# Editing a nanobody against archaeal elongation factor 1-beta

How does a binder cover exposed hydrophobic side chains while satisfying the charged groups beside them? This site on archaeal elongation factor 1-beta poses that problem: its strands and loops set phenylalanine, valine and leucine next to arginine and glutamate. The binder is a 125-residue nanobody.

Target sequence: MCVQSVVLRDHKGGMIMGDVAVHVRIMPESTDVDMNAVLEKVKEILGDKLKNAEIKPFVFGLKVVEAIFVVPDEEGVLDQEVEKLSKINGIQNVEVLEVSLV

Starting nanobody: QVQLQESGGGTVQPGGSLKLSCSAAPEIYSRIDMMGWFRQAPGQEREFVAGIQISSGNTYYADSVKGRFTISRDNAMNAVYLQMNSVKAEDTAVYYCAAVLYLFGRGSEGEVDYWGQGTQVTVSS

A model of the two together, with the target as the first chain:
Amino acid sequence: MCVQSVVLRDHKGGMIMGDVAVHVRIMPESTDVDMNAVLEKVKEILGDKLKNAEIKPFVFGLKVVEAIFVVPDEEGVLDQEVEKLSKINGIQNVEVLEVSLV
Amino acid sequence: QVQLQESGGGTVQPGGSLKLSCSAAPEIYSRIDMMGWFRQAPGQEREFVAGIQISSGNTYYADSVKGRFTISRDNAMNAVYLQMNSVKAEDTAVYYCAAVLYLFGRGSEGEVDYWGQGTQVTVSS
């Protein structure tokens, strides 16, 4: 898997052929939030971009959704997806835990 | 060395107010994801009271204290506070400060990394 085509493009102003894997934690407003409904919305919003998602216990009696999704390594693309996720009913915020080039 | 130090416990009348403080050692504060308070009354399990995510300032409350207690942080003092208002007899407990360190991928509720020693709050008329 040669990365020659990736090297051929300007990082700032050119087309980037690489993708990034984004690991997020989606925090509910309270322990009352139906995290199964949240997980369904995550799958709907991310569609084919979604690599993995699951409900995990978190501290303080909370449950969270952790998800890994893949988007192009391009300015604004990651932020747009995070913004969509943050609009899910019952969500307080979305935290980006890790971003990795793939 | 002491990693979390609590203060502010004592006796208060029903309907009164009390402020608890918890300071974290400087070397761990920058690594804290969540800080908060649990409490334990005699014969009861330790229960969550309030928590705050240090990076965002987002707060979480148990239903039993919502609207009466306020958690806040002071990053300059490496501390969190629990303002207890309109206290009730059922608020009588030992209050424990808790801290969860940030680790990538960590999400377990059972992973409190540091506990304080506890401070007694007694609500009596």

Numbering runs sequentially along each chain, not by an antibody scheme. Every structure and outcome here is a computer prediction, not a measurement.

At the start, the nanobody's Met34 lies across target Phe58, Val59 and Phe60, its framework Phe38 and Phe48 also meet Phe60, and its Asp33 forms a salt bridge with target Arg25. All edits are to the nanobody, and each design is built on and compared with the baseline, the best design so far.

## Arg106 to Val and Gly107 to Leu

Q: If this design were built, would it be expected to outbind the baseline?

A: Probably not; it is predicted to fall short. In CDR3, Arg106 grazes target Arg25 and Glu66, and Gly107 grazes Glu66. The variant has no reliable pose, but two hydrophobic side chains plausibly suit this charged patch poorly.

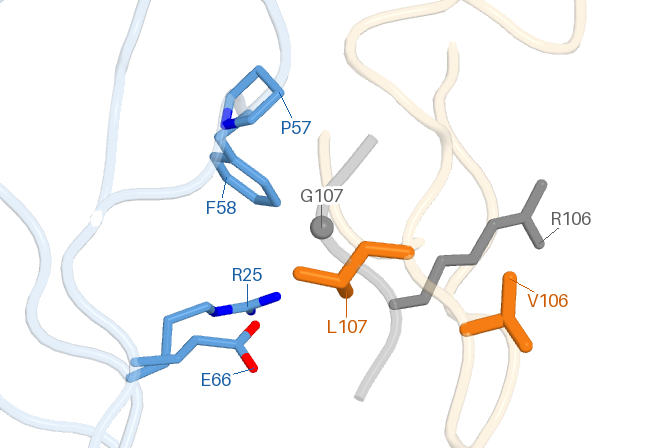
Arg106 to Val and Gly107 to Leu near target Arg25 and Glu66, with old side chains gray, new ones orange and target residues blue. In every panel, a dashed line is a polar contact in that particular model; the description keeps to bonds found in a majority of the models.

## Gly105 to Ser and Gly107 to Trp

Q: Is this design a stronger predicted binder?

A: No, a weaker one. These CDR3 glycines lightly touch the target, Gly105 at His23 and Leu97, Gly107 at Glu66. The new placement is uncertain; added bulk may crowd the loop.

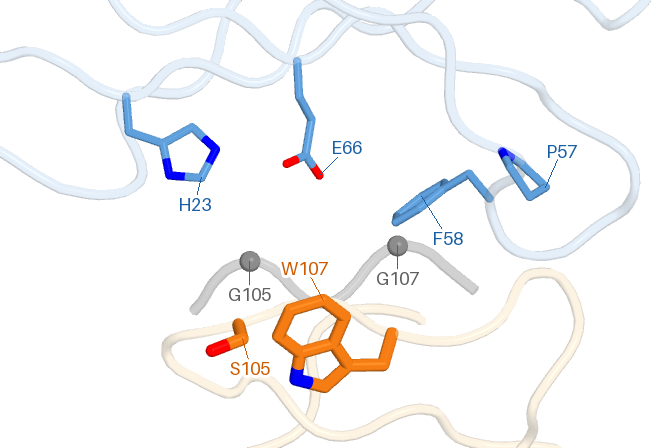
Gly105 to Ser and Gly107 to Trp, laid onto the baseline pose near target His23 and Glu66.

## Val100 to Thr and Ser108 to Thr

Q: Do these edits help or hurt modelled binding?

A: Neither. In CDR3, Thr100 rests on target Val59 just as the similarly shaped valine does. Ser108 brushes target Pro57, Phe58 and Val59, while Thr108 brushes only Pro57. The baseline stays.

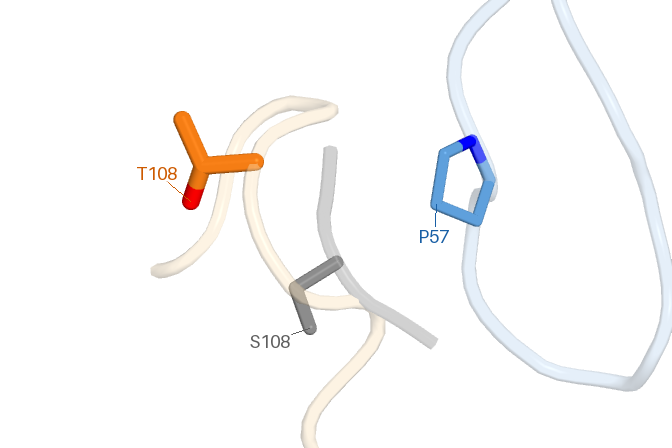
Ser108 to Thr beside target Pro57.

## Phe104 to Trp and Gly107 to Asp

Q: What is the predicted effect on binding?

A: Neutral: it is essentially unaltered. Phe104 in CDR3 has no consistent contact, whereas Trp104 skims target Glu95 and Leu97. Asp107 gives up glycine's touch on target Glu66.

The pose shifts, bringing Val100 onto target Phe60 but losing the Asp33 salt bridge, Met34's packing on target Phe58 and Asn58's hydrogen bond to target Asn93. Gains and losses may cancel, and the edits are dropped.

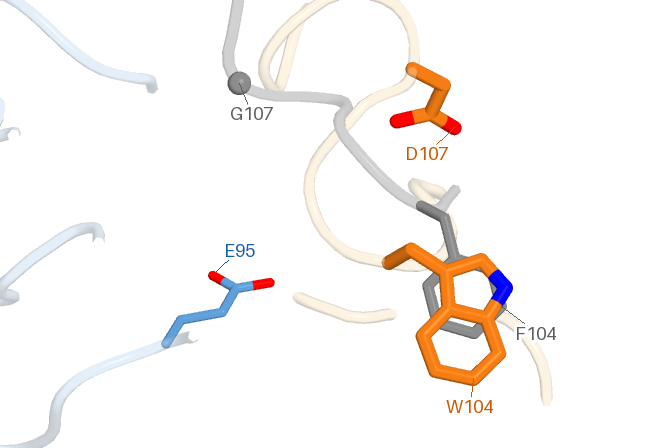
Phe104 to Trp and Gly107 to Asp near target Glu95, with the old binder laid onto the new pose.

## Gly105 to Asn and Gly107 to Ala

Q: Would this variant be expected to beat the baseline?

A: Probably not; they come out even. Neither new CDR3 residue keeps the glycines' faint contacts with target His23, Leu97 and Glu66. Those contacts appear dispensable, and neither position strictly needs glycine.

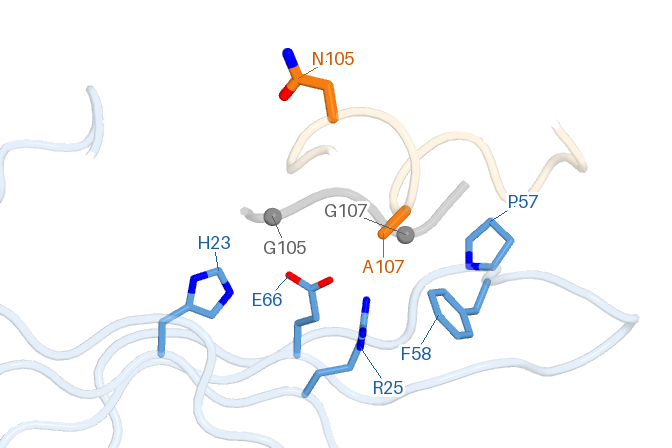
Gly105 to Asn and Gly107 to Ala near target His23, Arg25 and Glu66.

## Met34 to Val and Gly105 to Tyr

Q: Does this design bind more strongly in the model?

A: No, more weakly. Long, flexible Met34 in CDR1 spans target Phe58, Val59 and Phe60, a reach that valine probably lacks. However, the variant cannot be placed confidently, and a large ring replacing CDR3's Gly105 could also be responsible.

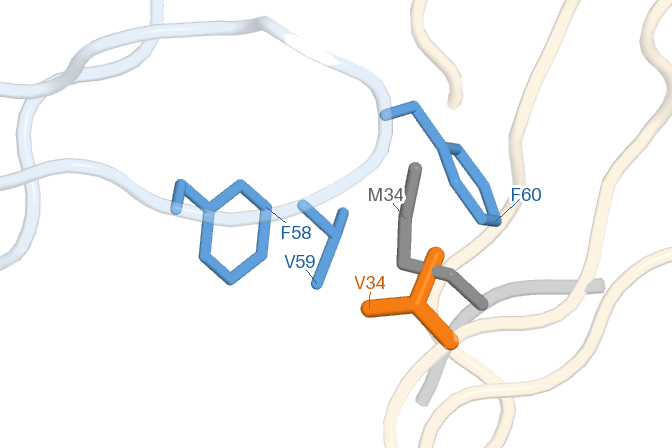
Met34 to Val beside target Phe58, Val59 and Phe60.

## Gly36 to Arg and Gly51 to Asp

Q: Is this pair predicted to help binding or hurt it?

A: It hurts. Gly36 in CDR1 and Gly51 in CDR2 both just touch target Phe60. No dependable pose emerges, but charged side chains would likely occupy space that this hydrophobic ring needs.

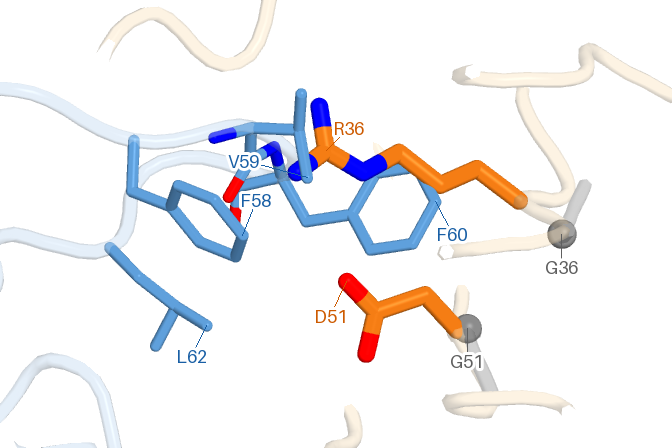
Gly36 to Arg and Gly51 to Asp, laid onto the baseline pose near target Phe60 and Leu62.

## Gly36 to Pro and Tyr60 to His

Q: How do these edits affect computed binding?

A: Unfavourably: it suffers. The nanobody's Tyr60, in CDR2, lies against target Met27, Leu62 and Gln92, and histidine offers a smaller, more polar ring. Proline at 36 may distort the backbone next to target Phe60. With the pose unresolved, both explanations are tentative.

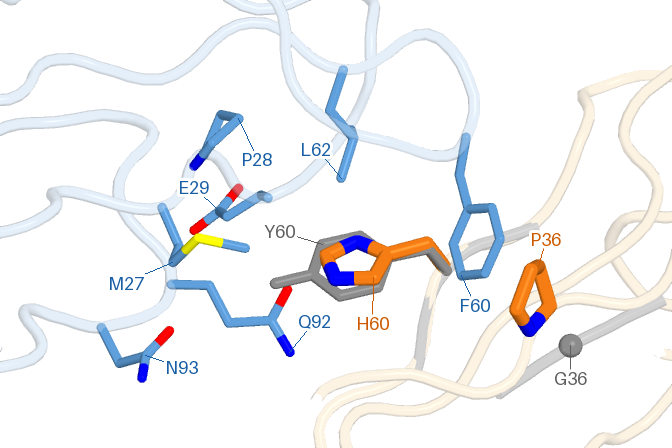
Gly36 to Pro and Tyr60 to His, laid onto the baseline pose near target Met27, Phe60 and Leu62.

## Tyr60 to Gln and Tyr102 to Phe

Q: If made, would this design be predicted to outperform the baseline?

A: Probably not; the two are about level. Glutamine removes the ring that meets target Met27, Leu62 and Gln92, while phenylalanine keeps the CDR3 ring that meets target Leu97, minus its hydroxyl. The variant's pose is doubtful, so contacts cannot explain the tie. Both tyrosines stay.

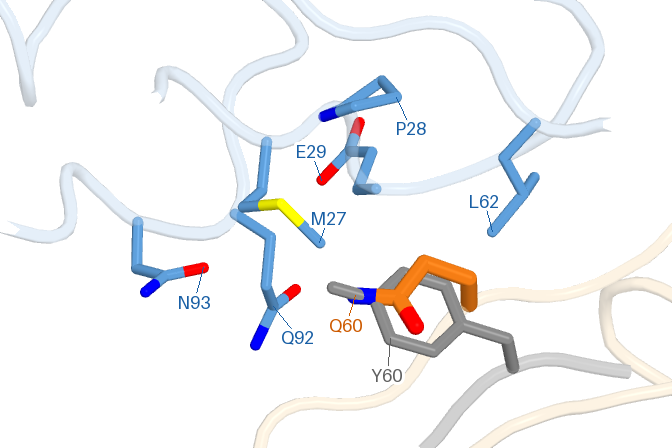
Tyr60 to Gln near target Met27, Leu62 and Gln92.

## Phe104 to Asn and Glu109 to Asp

Q: Is this variant computed to be a stronger binder?

A: Yes, stronger. Neither Phe104 nor Asn104 contacts the target steadily, and the shorter Asp109 keeps glutamate's charge and light touch on target Pro57. The contacts do not explain the gain, which might come from the shape of CDR3. Both edits enter the baseline.

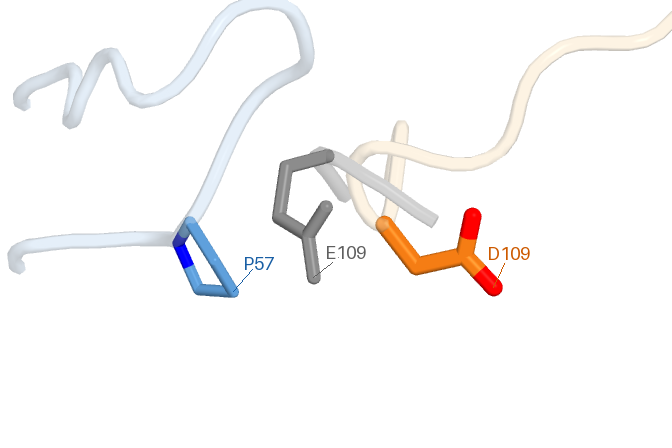
Glu109 to Asp beside target Pro57, with the old binder laid onto the new pose.

## Gln53 to Leu and Tyr60 to Trp

Q: Do these edits help or hurt predicted binding?

A: They hurt. In the baseline's CDR2, Gln53 hydrogen-bonds to target Glu95, and Tyr60 now bonds to the backbone of target Pro28 while resting on Leu62 and Gln92. Leucine cannot make the first bond, and tryptophan may not reproduce the second, though the variant's pose is unreliable.

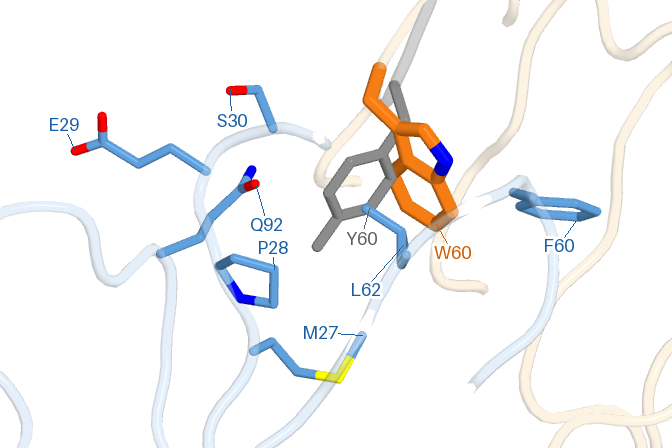
Gln53 to Leu and Tyr60 to Trp are the edits, with Trp60 shown on the baseline pose near target Pro28, Leu62 and Gln92.

## Gly51 to Arg and Ile52 to Thr

Q: What does this pair do to modelled binding?

A: It is very unfavourable: binding suffers badly. Both CDR2 residues lightly touch target Phe60, and the variant finds no convincing placement. Arginine, like aspartate earlier, may crowd the ring with a charge, while threonine makes position 52 less hydrophobic.

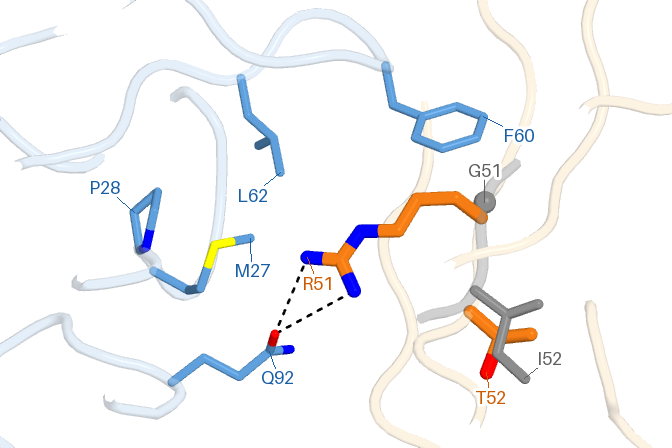
Gly51 to Arg and Ile52 to Thr near target Phe60 and Leu62.

## Ile52 to Arg and Glu111 to Pro

Q: Would this design be expected to bind better than the baseline?

A: Probably not; it falls far short, with no trustworthy pose. Ile52 only grazes target Phe60, and Glu111 in CDR3 has no lasting contact. Losing isoleucine may disturb the nanobody's own packing, or proline may bend CDR3 unhelpfully.

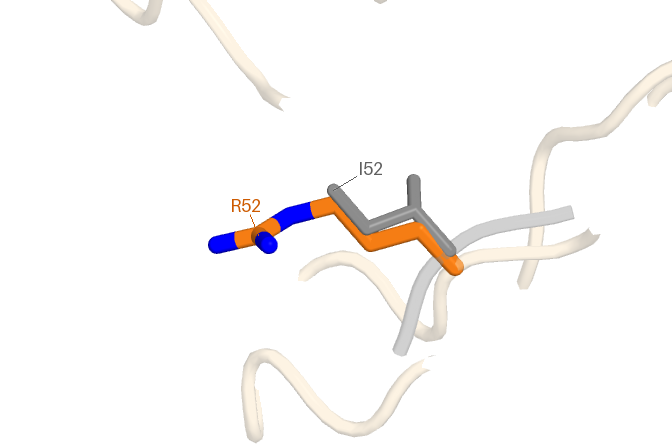
Ile52 to Arg, with no target residue close enough to be drawn.

## Ser56 to Ala and Leu103 to Val

Q: Is this a stronger binder by prediction?

A: Yes, stronger. Ser56 in CDR2 has no steady contact, while Ala56 just reaches target Asn93. Position 103 in CDR3 makes no regular contact as either leucine or valine. So small a contact change hardly explains the gain. Both edits are carried forward.

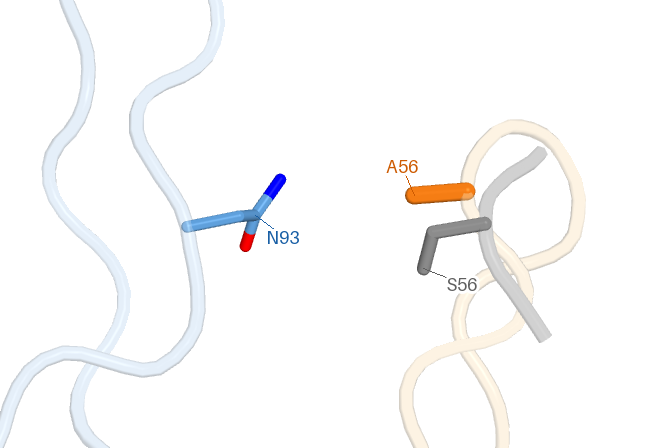
Ser56 to Ala beside target Asn93.

## Gly110 to Asp and Val112 to Ile

Q: Does the model find that these edits help or hurt binding?

A: They help. In CDR3, Gly110 only skims target Phe58 and Val59, whereas Asp110 packs against Phe58. Val112 has no stable contact, but isoleucine, one carbon larger, reaches Val59.

Elsewhere, Ser108 gains a hydrogen bond to target Arg25 and packing on Phe58, and Gln53 gains a hydrogen bond to target Asn93. Together the edits seem to seat CDR3 more snugly, and both join the baseline.

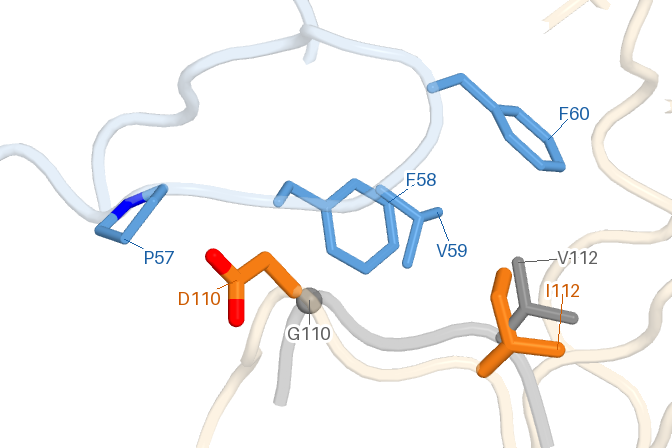
Gly110 to Asp and Val112 to Ile against target Phe58 and Val59.

## Gly36 to Tyr and Tyr60 to Asn

Q: What effect on binding is predicted here?

A: A strongly unfavourable one. The nanobody's Tyr60 bonds to the target's Pro28 backbone and lies against Glu29, Ser30 and Leu62, probably beyond asparagine's reach. No clear pose results. Since glutamine at 60 appears in a level design, suspicion also falls on Tyr36 crowding target Phe60.

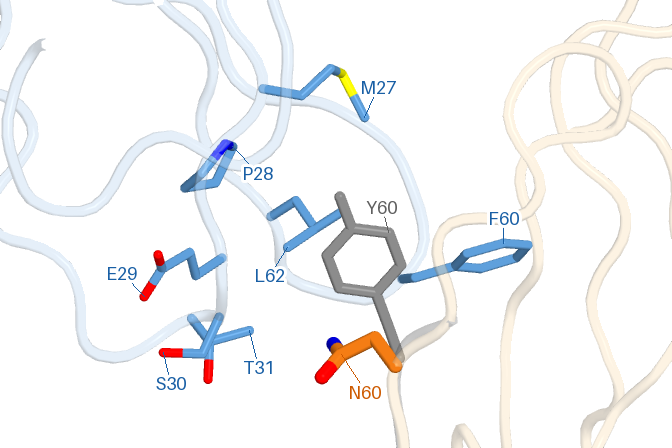
Tyr60 to Asn, laid onto the baseline pose near target Pro28, Glu29, Ser30 and Leu62.

## Asp109 to Glu and Asp110 to Asn

Q: Would this variant, once built, be expected to surpass the baseline?

A: Probably not; it falls well short. Glu109 still brushes target Phe58 and Val59 but leaves Pro57. Asn110 merely grazes those three, where Asp110 packs on Phe58.

The nanobody's Lys66 gains a salt bridge with target Asp32, but Gln53 loses its bond to target Asn93, Ser108 its bond to Arg25, and Tyr102 its packing on Glu95. The length or charge of these CDR3 side chains apparently matters to how the loop sits.

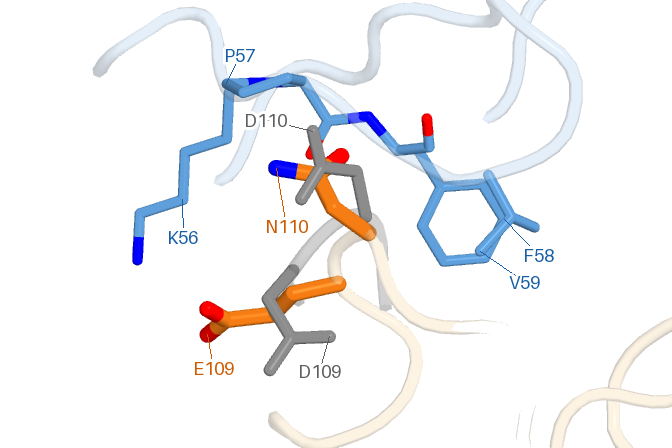
Asp109 to Glu and Asp110 to Asn near target Pro57, Phe58 and Val59.

## What this target wants

The best design combines Ser56 to Ala, Leu103 to Val, Phe104 to Asn, Glu109 to Asp, Gly110 to Asp and Val112 to Ile. It is predicted to bind far better than the starting nanobody, with moderate confidence in its interface.

Final nanobody: QVQLQESGGGTVQPGGSLKLSCSAAPEIYSRIDMMGWFRQAPGQEREFVAGIQISAGNTYYADSVKGRFTISRDNAMNAVYLQMNSVKAEDTAVYYCAAVLYVNGRGSDDEIDYWGQGTQVTVSS

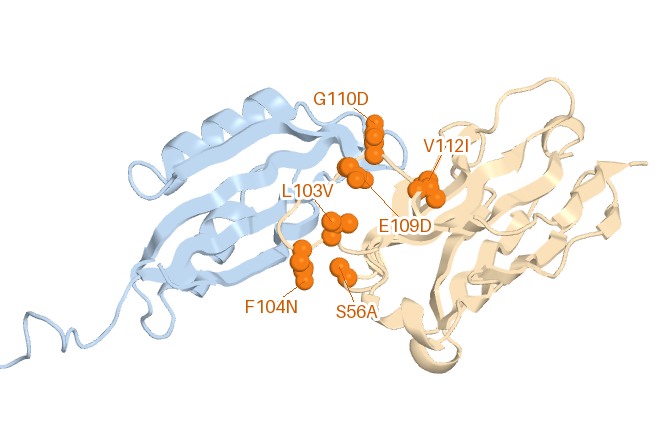
The final complex, with the target pale blue, the nanobody pale orange and side chains that differ from the start as orange spheres.

The predictions favor hydrophobic cover for target Phe58, Val59 and Phe60, supplied by the nanobody's Met34, Phe38, Phe48, Val100 and Ile112, with Asp110 also against Phe58. They favor keeping Gly36, Gly51 and Ile52 beside target Phe60, since every design that replaces one fares worse.

Around that patch they favor polar partners: Asp33 for target Arg25, Ser108 for Arg25 and Glu66, and Gln53 for Asn93 and Glu95. Tyr60 and Tyr102 combine packing with hydrogen bonds to the target's Pro28 backbone and Glu95, respectively, although one uncertain design ties without them.

The predictions argue against bulk or charge at nanobody positions 36 and 51, large hydrophobic residues at 105 and 107, and replacing the aspartates at 109 and 110. Because every edit comes paired with another, these preferences are inferences, and no single edit can claim a gain or loss.